# An antibody Fv against a bacterial winged helix-turn-helix regulator

W60 sat between two arginines, R59 and R61, in a loop of the target, a bacterial winged helix-turn-helix transcriptional regulator. Both chains of the starting antibody reached this tryptophan, and the site extended onto helices carrying V26, V36 and K44. Every structure and binding change here was computed, not measured.

Target: MNGALRELKELRLLEALEEAPEARQVDLARRLGVAVGTVNWLLKRLASKGFIKVKRIGRWRWRYILTPQGMREKARLSMAYVRNSMALYREVRKEAQRLLEDVKLKGYSEILLCGEPGNDLIDVCRLTCLEQGVRPVTGDGEGKLPVLEVRGLQLCLKWPEIASN

Starting Fv: VH: EVQLLESGGGLVQPGGSLRLSCAASGFTSSDDLLSWVRQAPGKGLEWVSAIWYDEDYPYYADSVKGRFTISRDNSKNTLYLQMNSLRAEDTAVYYCAKMTDDSDYWGQGTLVTVSS VL: DIQMTQSPSSLSASVGDRVTITCRASQSIFESLNWYQQKPGKAPKLLIYAADSLASGVPSRFSGSGSGTDFTLTISSLQPEDFATYYCQQYDLSTPFTFGQGTKVEIK

Folding the sequences together gives this model.
């Protein structure tokens, strides 16, 4: 599990425990969309670092209590999540500006913008298009316009095949 | 009183299939864990599979994963174990158990023999 | 998988003796540990759950202790009916549940 993904899961787990400190691990796994073993591993990690205390309340039931250190770590992870999201948007905006400069140099005033539905970076690209004076369009103009495709965290610019007149 | 009764055991050839049933009488709580545990002749206990009464999240031992399927019918208060691709090492007495907050209820066991 | 190692594999003791059986988990299971008693031809009987909690109807001469990786079952004064095999069993949800290999207690 890479560091950024692990930190997000730790944040979501700490949030879930704050809301439901007596939740079963199977319930936490369902809520976080991960395997029960992953929840168990994360809980053991948080306990070993002193971010939660684990108190037995029944044969199958535990109470997970955020410590003062755990509350501070939750706050740190929340702030890091916000900062990383802002940094990502800044990087995507800079790349879009660079690609749109090339589009304008080749004489286009419109661009086909596409990507996975629900990808927020499409909105960043749309706003950047409007700022640069390039009109973003969807679903029309294929083969006539350059295409700016948002793929996950990457931008791909594709030129039309034939640029005669 | 809670009573558990296993059925469906018997003799089967390698590669065959059997379905075990465990009929429960009495009260079953949402927090109960329903389990299958087996014991080969002269050997120790081996947990096979479990499922919560109120959740569709089955657990399996690595030795049976992909071959055995646990299920339950709460309206009939019955636990099932579908055993496919049986092997000689699956020969054992199979117990069902209802594991509550502070008590276990076990059946008497049903013998499964996998032999040519 | 979490391995459970019991010690000793077998023991002989006299009526009235204090008997101690240990169980070690290969990684932390908190207090998610059962102790079972099994007599020949019978289903297992739960003695202790959650490492130290006595199951319903179990005599007070049985007790459990431990947390994390090291656990102990104690019979304070062995009785003739305590001739049996004893198993520890972890129920940590990170891996499949596992039993220790068992400890056979024989009465002299």
């Amino acid at each position: 599990m890479n560091g950024a993904l692990r930190e997000l899961k730790e944040l979501r787990l700490l949030e879930a425990l704050e809301e439901a400190p007596e939740a079963r691990q199977v319930d936490l796994a369902r809520r976080l969309g991960v395997a029960v073993g992953t929840v168990n591993w994360l809980l053991k990690r948080l306990a070993s670092k002193g971010f939660i205390k684990v108190k037995r309340i029944g044969r199958w039931r535990w109470r997970y209590i955020l410590t003062p250190q755990g509350m501070r770590e939750k706050a740190r992870l929340s702030m890091a999540y916000v900062r990383n999201s802002m940094a990502l948007y800044r990087e995507v905006r800079k790349e879009a500006q660079r690609l749109l400069e090339d589009v304008k140099l080749k004489g286009y005033s419109e661009i086909l913008l596409c990507g996975e539905p629900g990808n927020d970076l499409i909105d960043v690209c749309r706003l950047t298009c409007l700022e640069q004076g390039v009109r973003p369009v969807t679903g029309d103009g294929e083969g006539k316009l350059p295409v700016l495709e948002v793929r996950g965290l990457q931008l791909c610019l594709k030129w039309p095949e034939i640029a005669s007149n | 009183e809670v009573q558990l009764l296993e059925s469906g055991g018997g003799l089967v050839q390698p590669g065959g299939s059997l379905r075990l049933s465990c009929a429960a009488s009495g009260f079953t709580s949402s927090d109960d864990l329903l389990s299958w545990v087996r014991q080969a002749p002269g050997k120790g206990l081996e947990w096979v599979s479990a499922i919560w009464y109120d959740e569709d999240y089955p657990y399996y031992a690595d030795s049976v994963k992909g071959r055995f399927t646990i299920s339950r019918d709460n309206s009939k208060n019955t636990l099932y174990l579908q055993m496919n691709s049986l092997r000689a090492e699956d020969t054992a007495v199979y117990y069902c158990a209802k594991m509550t907050d502070d008590s276990d209820y076990w059946g008497q066991g049903t013998l499964v023999t996998v032999s040519s | 998988d979490i391995q459970m190692t019991q010690s000793p594999s077998s023991l002989s003791a006299s009526v009235g003796d204090r008997v101690t059986i240990t169980c070690r988990a290969s990684q932390s299971i908190f207090e998610s540990l059962n102790w079972y008693q099994q007599k020949p031809g019978k289903a297992p009987k739960l003695l202790i759950y959650a490492a130290d909690s006595l199951a319903s109807g179990v005599p007070s001469r049985f007790s459990g202790s431990g947390s994390g990786t090291d656990f102990t079952l104690t019979i304070s004064s062995l009785q003739p009916e305590d001739f049996a095999t004893y198993y520890c069993q972890q129920y940590d949800l990170s891996t499949p549940f596992t039993f220790g290999q068992g400890t056979k207690v024989e009465i002299k």

Heavy and light chain residues carry H: and L:, numbered sequentially along each chain rather than by an antibody scheme. Target residues have no prefix.

## W60 and the R24 patch

The first candidate combined D to A at position H:54 with Y to A at position L:91, and was predicted to bind as well as the start. H:54 lost its salt bridge with R24, and L:91 let go of R59 while still touching W60. A new bridge from H:D31 to R24 may have compensated. Neither mutation was kept.

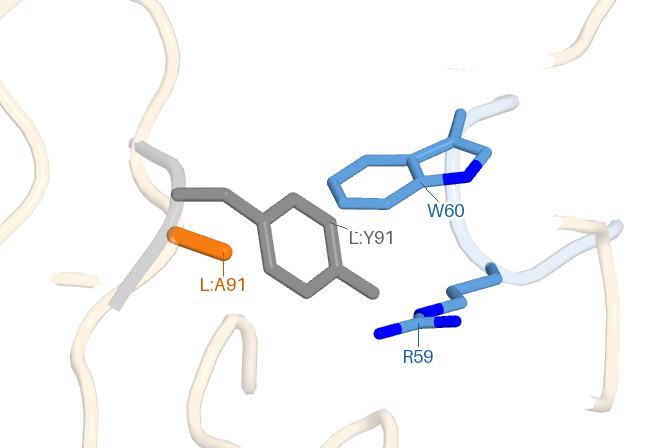
Y to A at position L:91 beside R59 and W60, with the old side chain gray, the new one orange and target residues blue. Only one of the repeated predictions is pictured each time, with dashes for its possible hydrogen bonds; the text goes by what most predictions agree on, which may be fewer bonds.

For modelled binding, E to D at position H:55 with D to Y at position H:101 was neutral. The shorter acid still bridged R24 and R30, and still lay near the like charge of D27. H:101, previously at the fringe of R59 and W60, rested against G58. The starting design stayed.

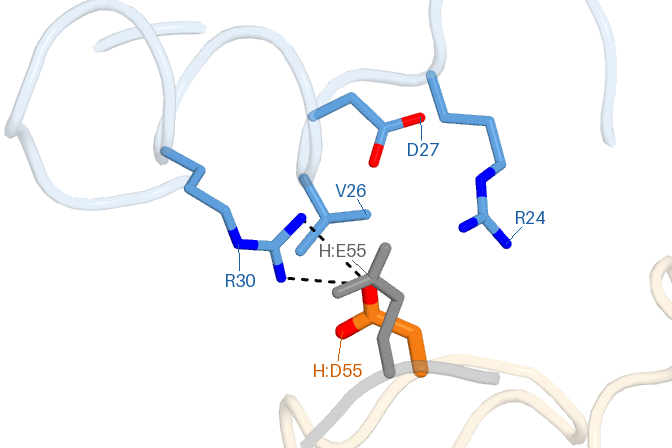
E to D at position H:55, with R24, V26, D27 and R30.

With W to K at position H:52 and D to E at position L:52, predicted recognition was poorer. H:W52 had lain against W60, and L:D52 had paired with R56. The candidate could not be placed reliably, so its contacts offered no explanation, though a lysine would plausibly be unwelcome among so many arginines. Both mutations were dropped.

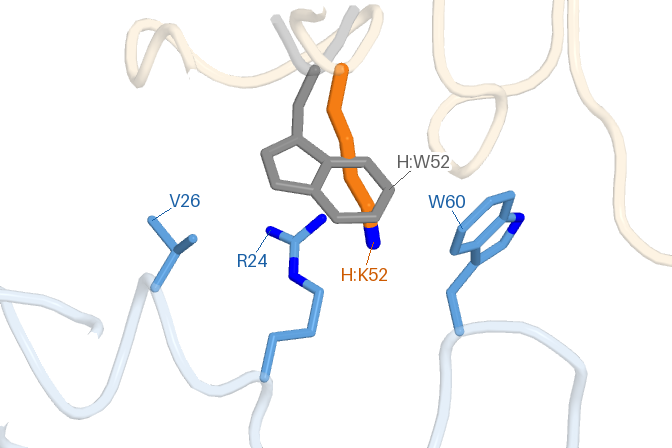
W to K at position H:52, with R24, V26 and W60.

Swapping in D to E at position H:31 and E to I at position H:55 gave a stronger predicted binder. The longer acid in CDR-H1, where aspartate had only grazed the target, reached R24 and formed a salt bridge with R61. Isoleucine gave up the bridges to R24 and R30 but lay against V26, D27 and R30. Replacing an acid beside D27 with a nonpolar group may have helped, although neither mutation was tested alone. This became the best design so far.

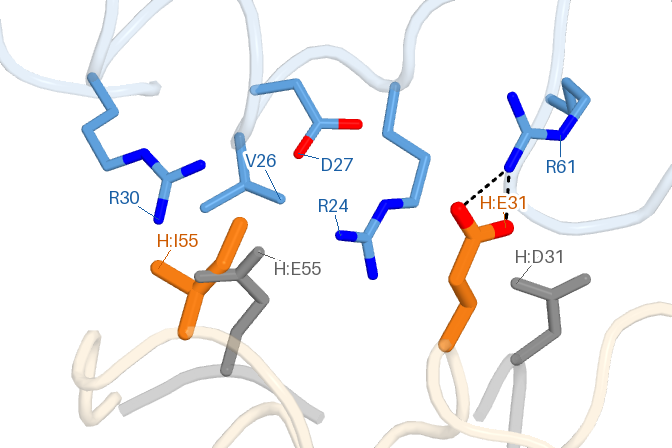
E to I at position H:55 and D to E at position H:31, with R24, V26, D27, R30 and R61.

## Charged contacts around the site

F to D at position L:30 was neutral for computed binding and was not kept. Packing against K44 became a salt bridge, but L:D92 lost its own bridge to that lysine, suggesting that one acid had simply displaced another.

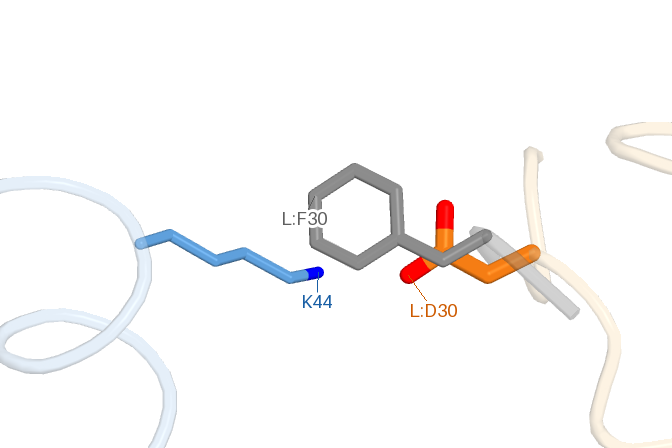
F to D at position L:30, beside K44.

In the candidate with D to E at position H:54 and I to V at position H:55, modelled recognition was poorer. H:54 lost its bridge to R24 and found no stable partner, while the smaller valine reached only V26. Since the first candidate had tolerated losing that bridge, reduced packing was a plausible cause, but the effects were not separated. Both were discarded.

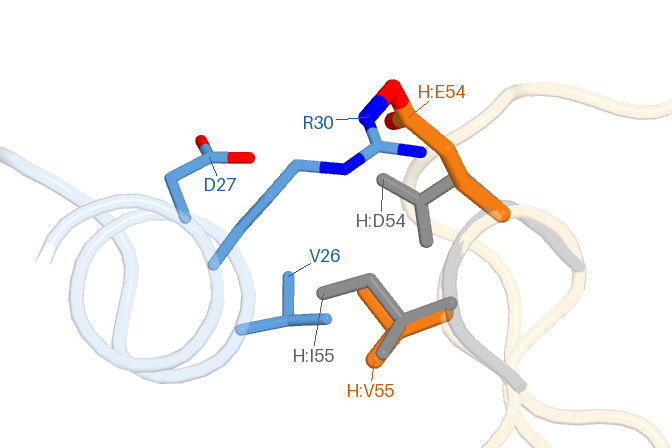
I to V at position H:55 and D to E at position H:54, with V26, D27 and R30, the old binder laid onto the new pose.

Introducing D to I at position H:101 and N to E at position L:34 left an equally good predicted binder. In the best design so far, H:D101 touched G58 and hydrogen-bonded to the backbone of R59 and W60, whereas isoleucine hardly met the loop. L:34 went from brushing R59 to a salt bridge with it, perhaps offsetting the loss. Neither was carried forward.

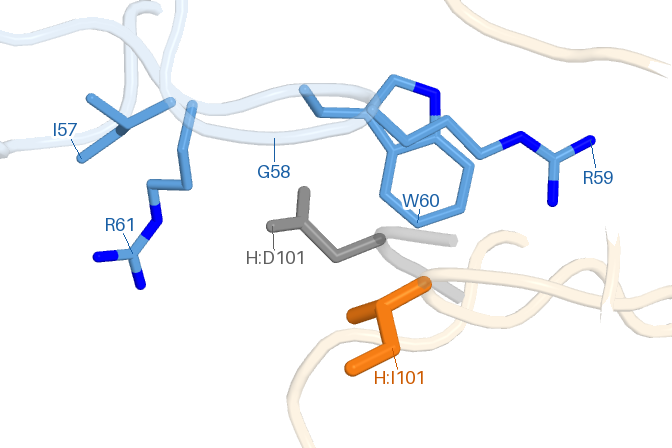
D to I at position H:101, along the loop from I57 to R61.

## Side chains facing R59 and V36

As far as predicted binding went, Y to F at position H:59 with Y to A at position L:49 was neutral. H:59 was marginal to V26 with or without its hydroxyl. Framework position L:49 still touched R59 as alanine, so the tyrosine ring seemed dispensable here. The pair was set aside.

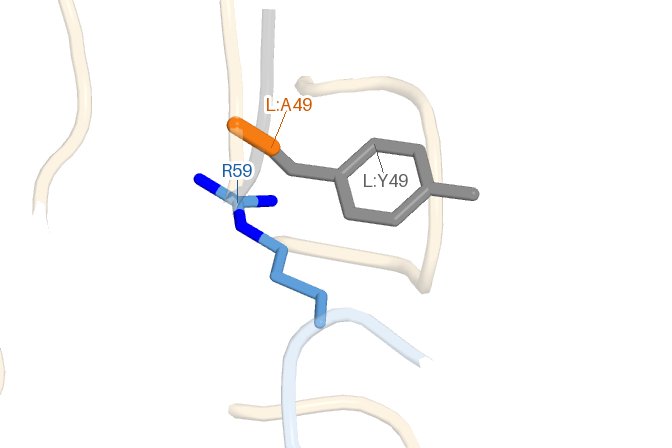
Y to A at position L:49, beside R59.

With L to I at position H:33 and Y to Q at position L:49, computed recognition was poorer. H:33 remained against W60, and glutamine added a hydrogen bond to R59. However, H:T100 lost its backbone hydrogen bond to W60, and H:D101 left G58. Either mutation might have disturbed the fit of CDR-H3, and neither was kept.

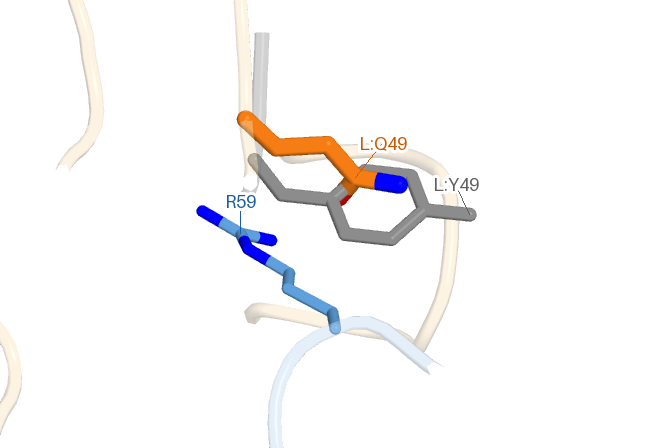
Y to Q at position L:49, beside R59.

Swapping in Y to W at position H:57 left predicted binding about the same. The larger ring added A29 and R30 to its contacts with V26 and V36, but lost the hydrogen bond to the V36 backbone. The exchange appeared even, and tyrosine stayed.

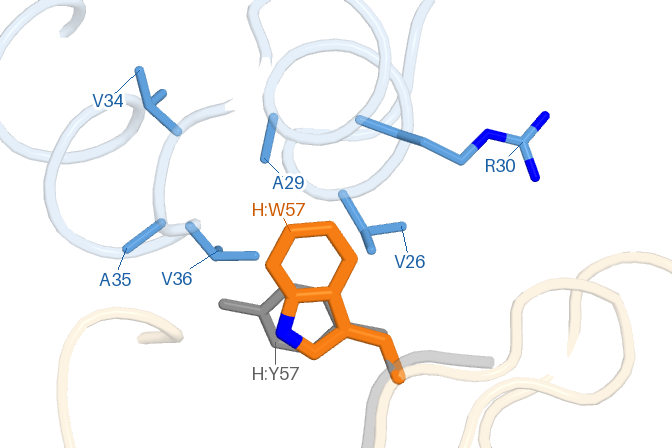
Y to W at position H:57, among V26, A29, R30, V34, A35 and V36.

## The hairpin from R56 to W62

For computed binding, M to Y at position H:99 with E to D at position L:31 was neutral. H:99 traded a backbone hydrogen bond to W60 for packing against it, and either acid at L:31 could bridge R56. The best design so far was unchanged.

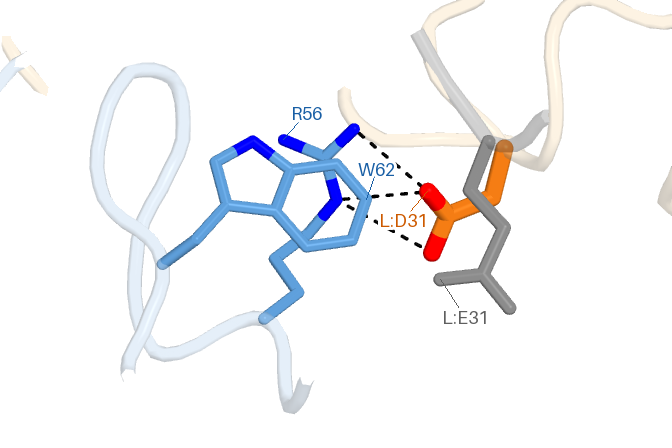
E to D at position L:31, with R56 and W62.

With S to F at position L:32, predicted recognition was better. Serine had scarcely reached W62, whereas phenylalanine settled against it, probably covering exposed aromatic surface. H:D101 also gained a hydrogen bond to the R61 backbone. This single mutation was carried forward.

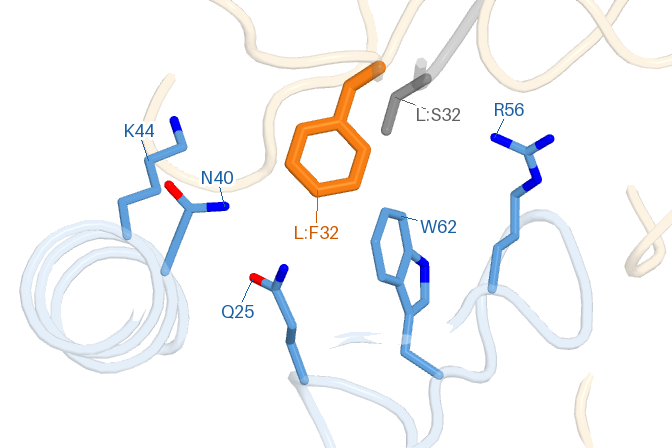
S to F at position L:32, with Q25, N40, K44, R56 and W62.

Introducing M to E at position H:99 gave a weaker predicted binder. Glutamate kept the backbone hydrogen bond to W60 and added packing and a salt bridge with R59, so the contacts did not explain the decline. Possibly it was costly to bury another acid by an arginine already paired with H:D104. Methionine stayed.

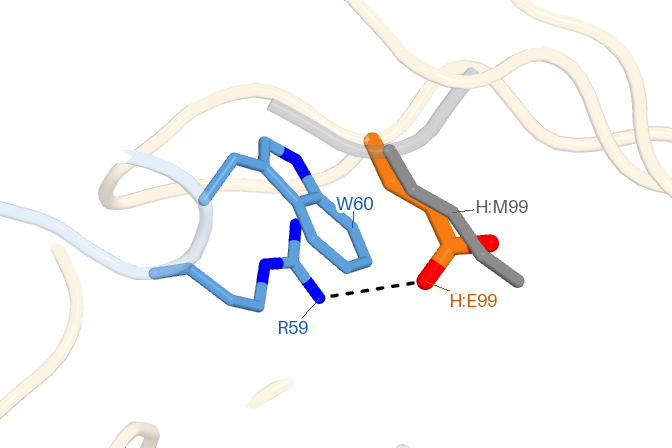
M to E at position H:99, with R59 and W60.

As far as modelled binding went, Y to W at position L:49 with L to M at position L:93 was beneficial. Tyrosine had touched only R59, while tryptophan spanned R56, G58 and R59, a broad ring suiting the flat arginine groups and exposed glycine. Methionine kept leucine's contacts with Q25 and V36. The visible gain lay at L:49, but the mutations were tested only together, and both were kept.

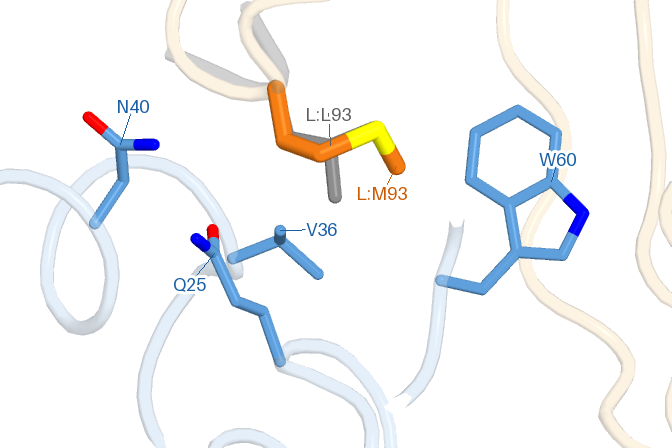
L to M at position L:93, with Q25, V36, N40 and W60.

In the candidate with W to M at position L:49 and Y to K at position L:91, predicted recognition was far poorer. Both rings had flanked R59, with L:Y91 also against W60, and no dependable pose remained. Alanine had been tolerated at each position in separate earlier candidates, so a positive charge near R59, or losing both rings at once, was the likelier cause. The candidate was rejected.

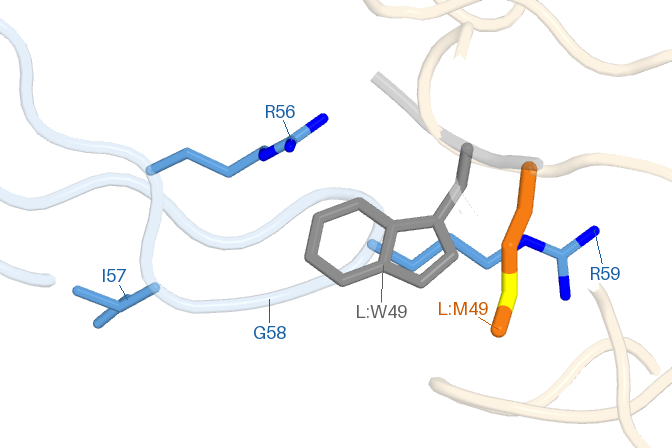
W to M at position L:49, with R56, I57, G58 and R59.

## What the target wanted

The best design overall carried H:E31, H:I55, L:F32, L:W49 and L:M93. It was predicted to bind far better than the start, with moderate confidence in the modelled interface.

Final Fv: VH: EVQLLESGGGLVQPGGSLRLSCAASGFTSSEDLLSWVRQAPGKGLEWVSAIWYDIDYPYYADSVKGRFTISRDNSKNTLYLQMNSLRAEDTAVYYCAKMTDDSDYWGQGTLVTVSS VL: DIQMTQSPSSLSASVGDRVTITCRASQSIFEFLNWYQQKPGKAPKLLIWAADSLASGVPSRFSGSGSGTDFTLTISSLQPEDFATYYCQQYDMSTPFTFGQGTKVEIK

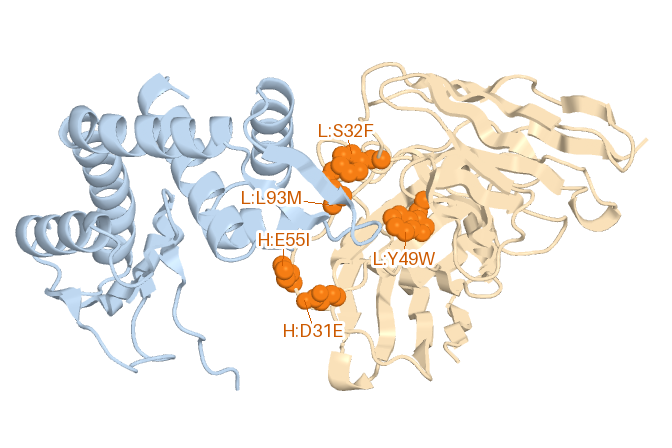
The final complex, with the target pale blue, the binder pale orange and side chains that differ from the start as orange spheres.

The predictions favored nonpolar and aromatic cover for the hairpin: H:L33, H:W52, L:Y91 and L:F97 around W60, phenylalanine at L:32 against W62, and tryptophan at L:49 across R56 to R59. CDR-H3 held the loop through backbone hydrogen bonds. On the helical side, the favored design placed isoleucine at H:55 over V26 and R30, an aromatic at H:57 against V36, and methionine at L:93 against Q25 and V36.

Acids complemented the basic residues, with H:E31 at R61, H:D54 at R24, H:D104 at R59, L:E31 and L:D52 at R56, and L:D92 at K44. Further salt bridges from L:30 or L:34 brought no predicted gain, and glutamate at H:99 was detrimental. The predictions also argued against lysine in place of the rings at H:52 or L:91, and against shrinking H:I55, although each of those changes came with a second mutation.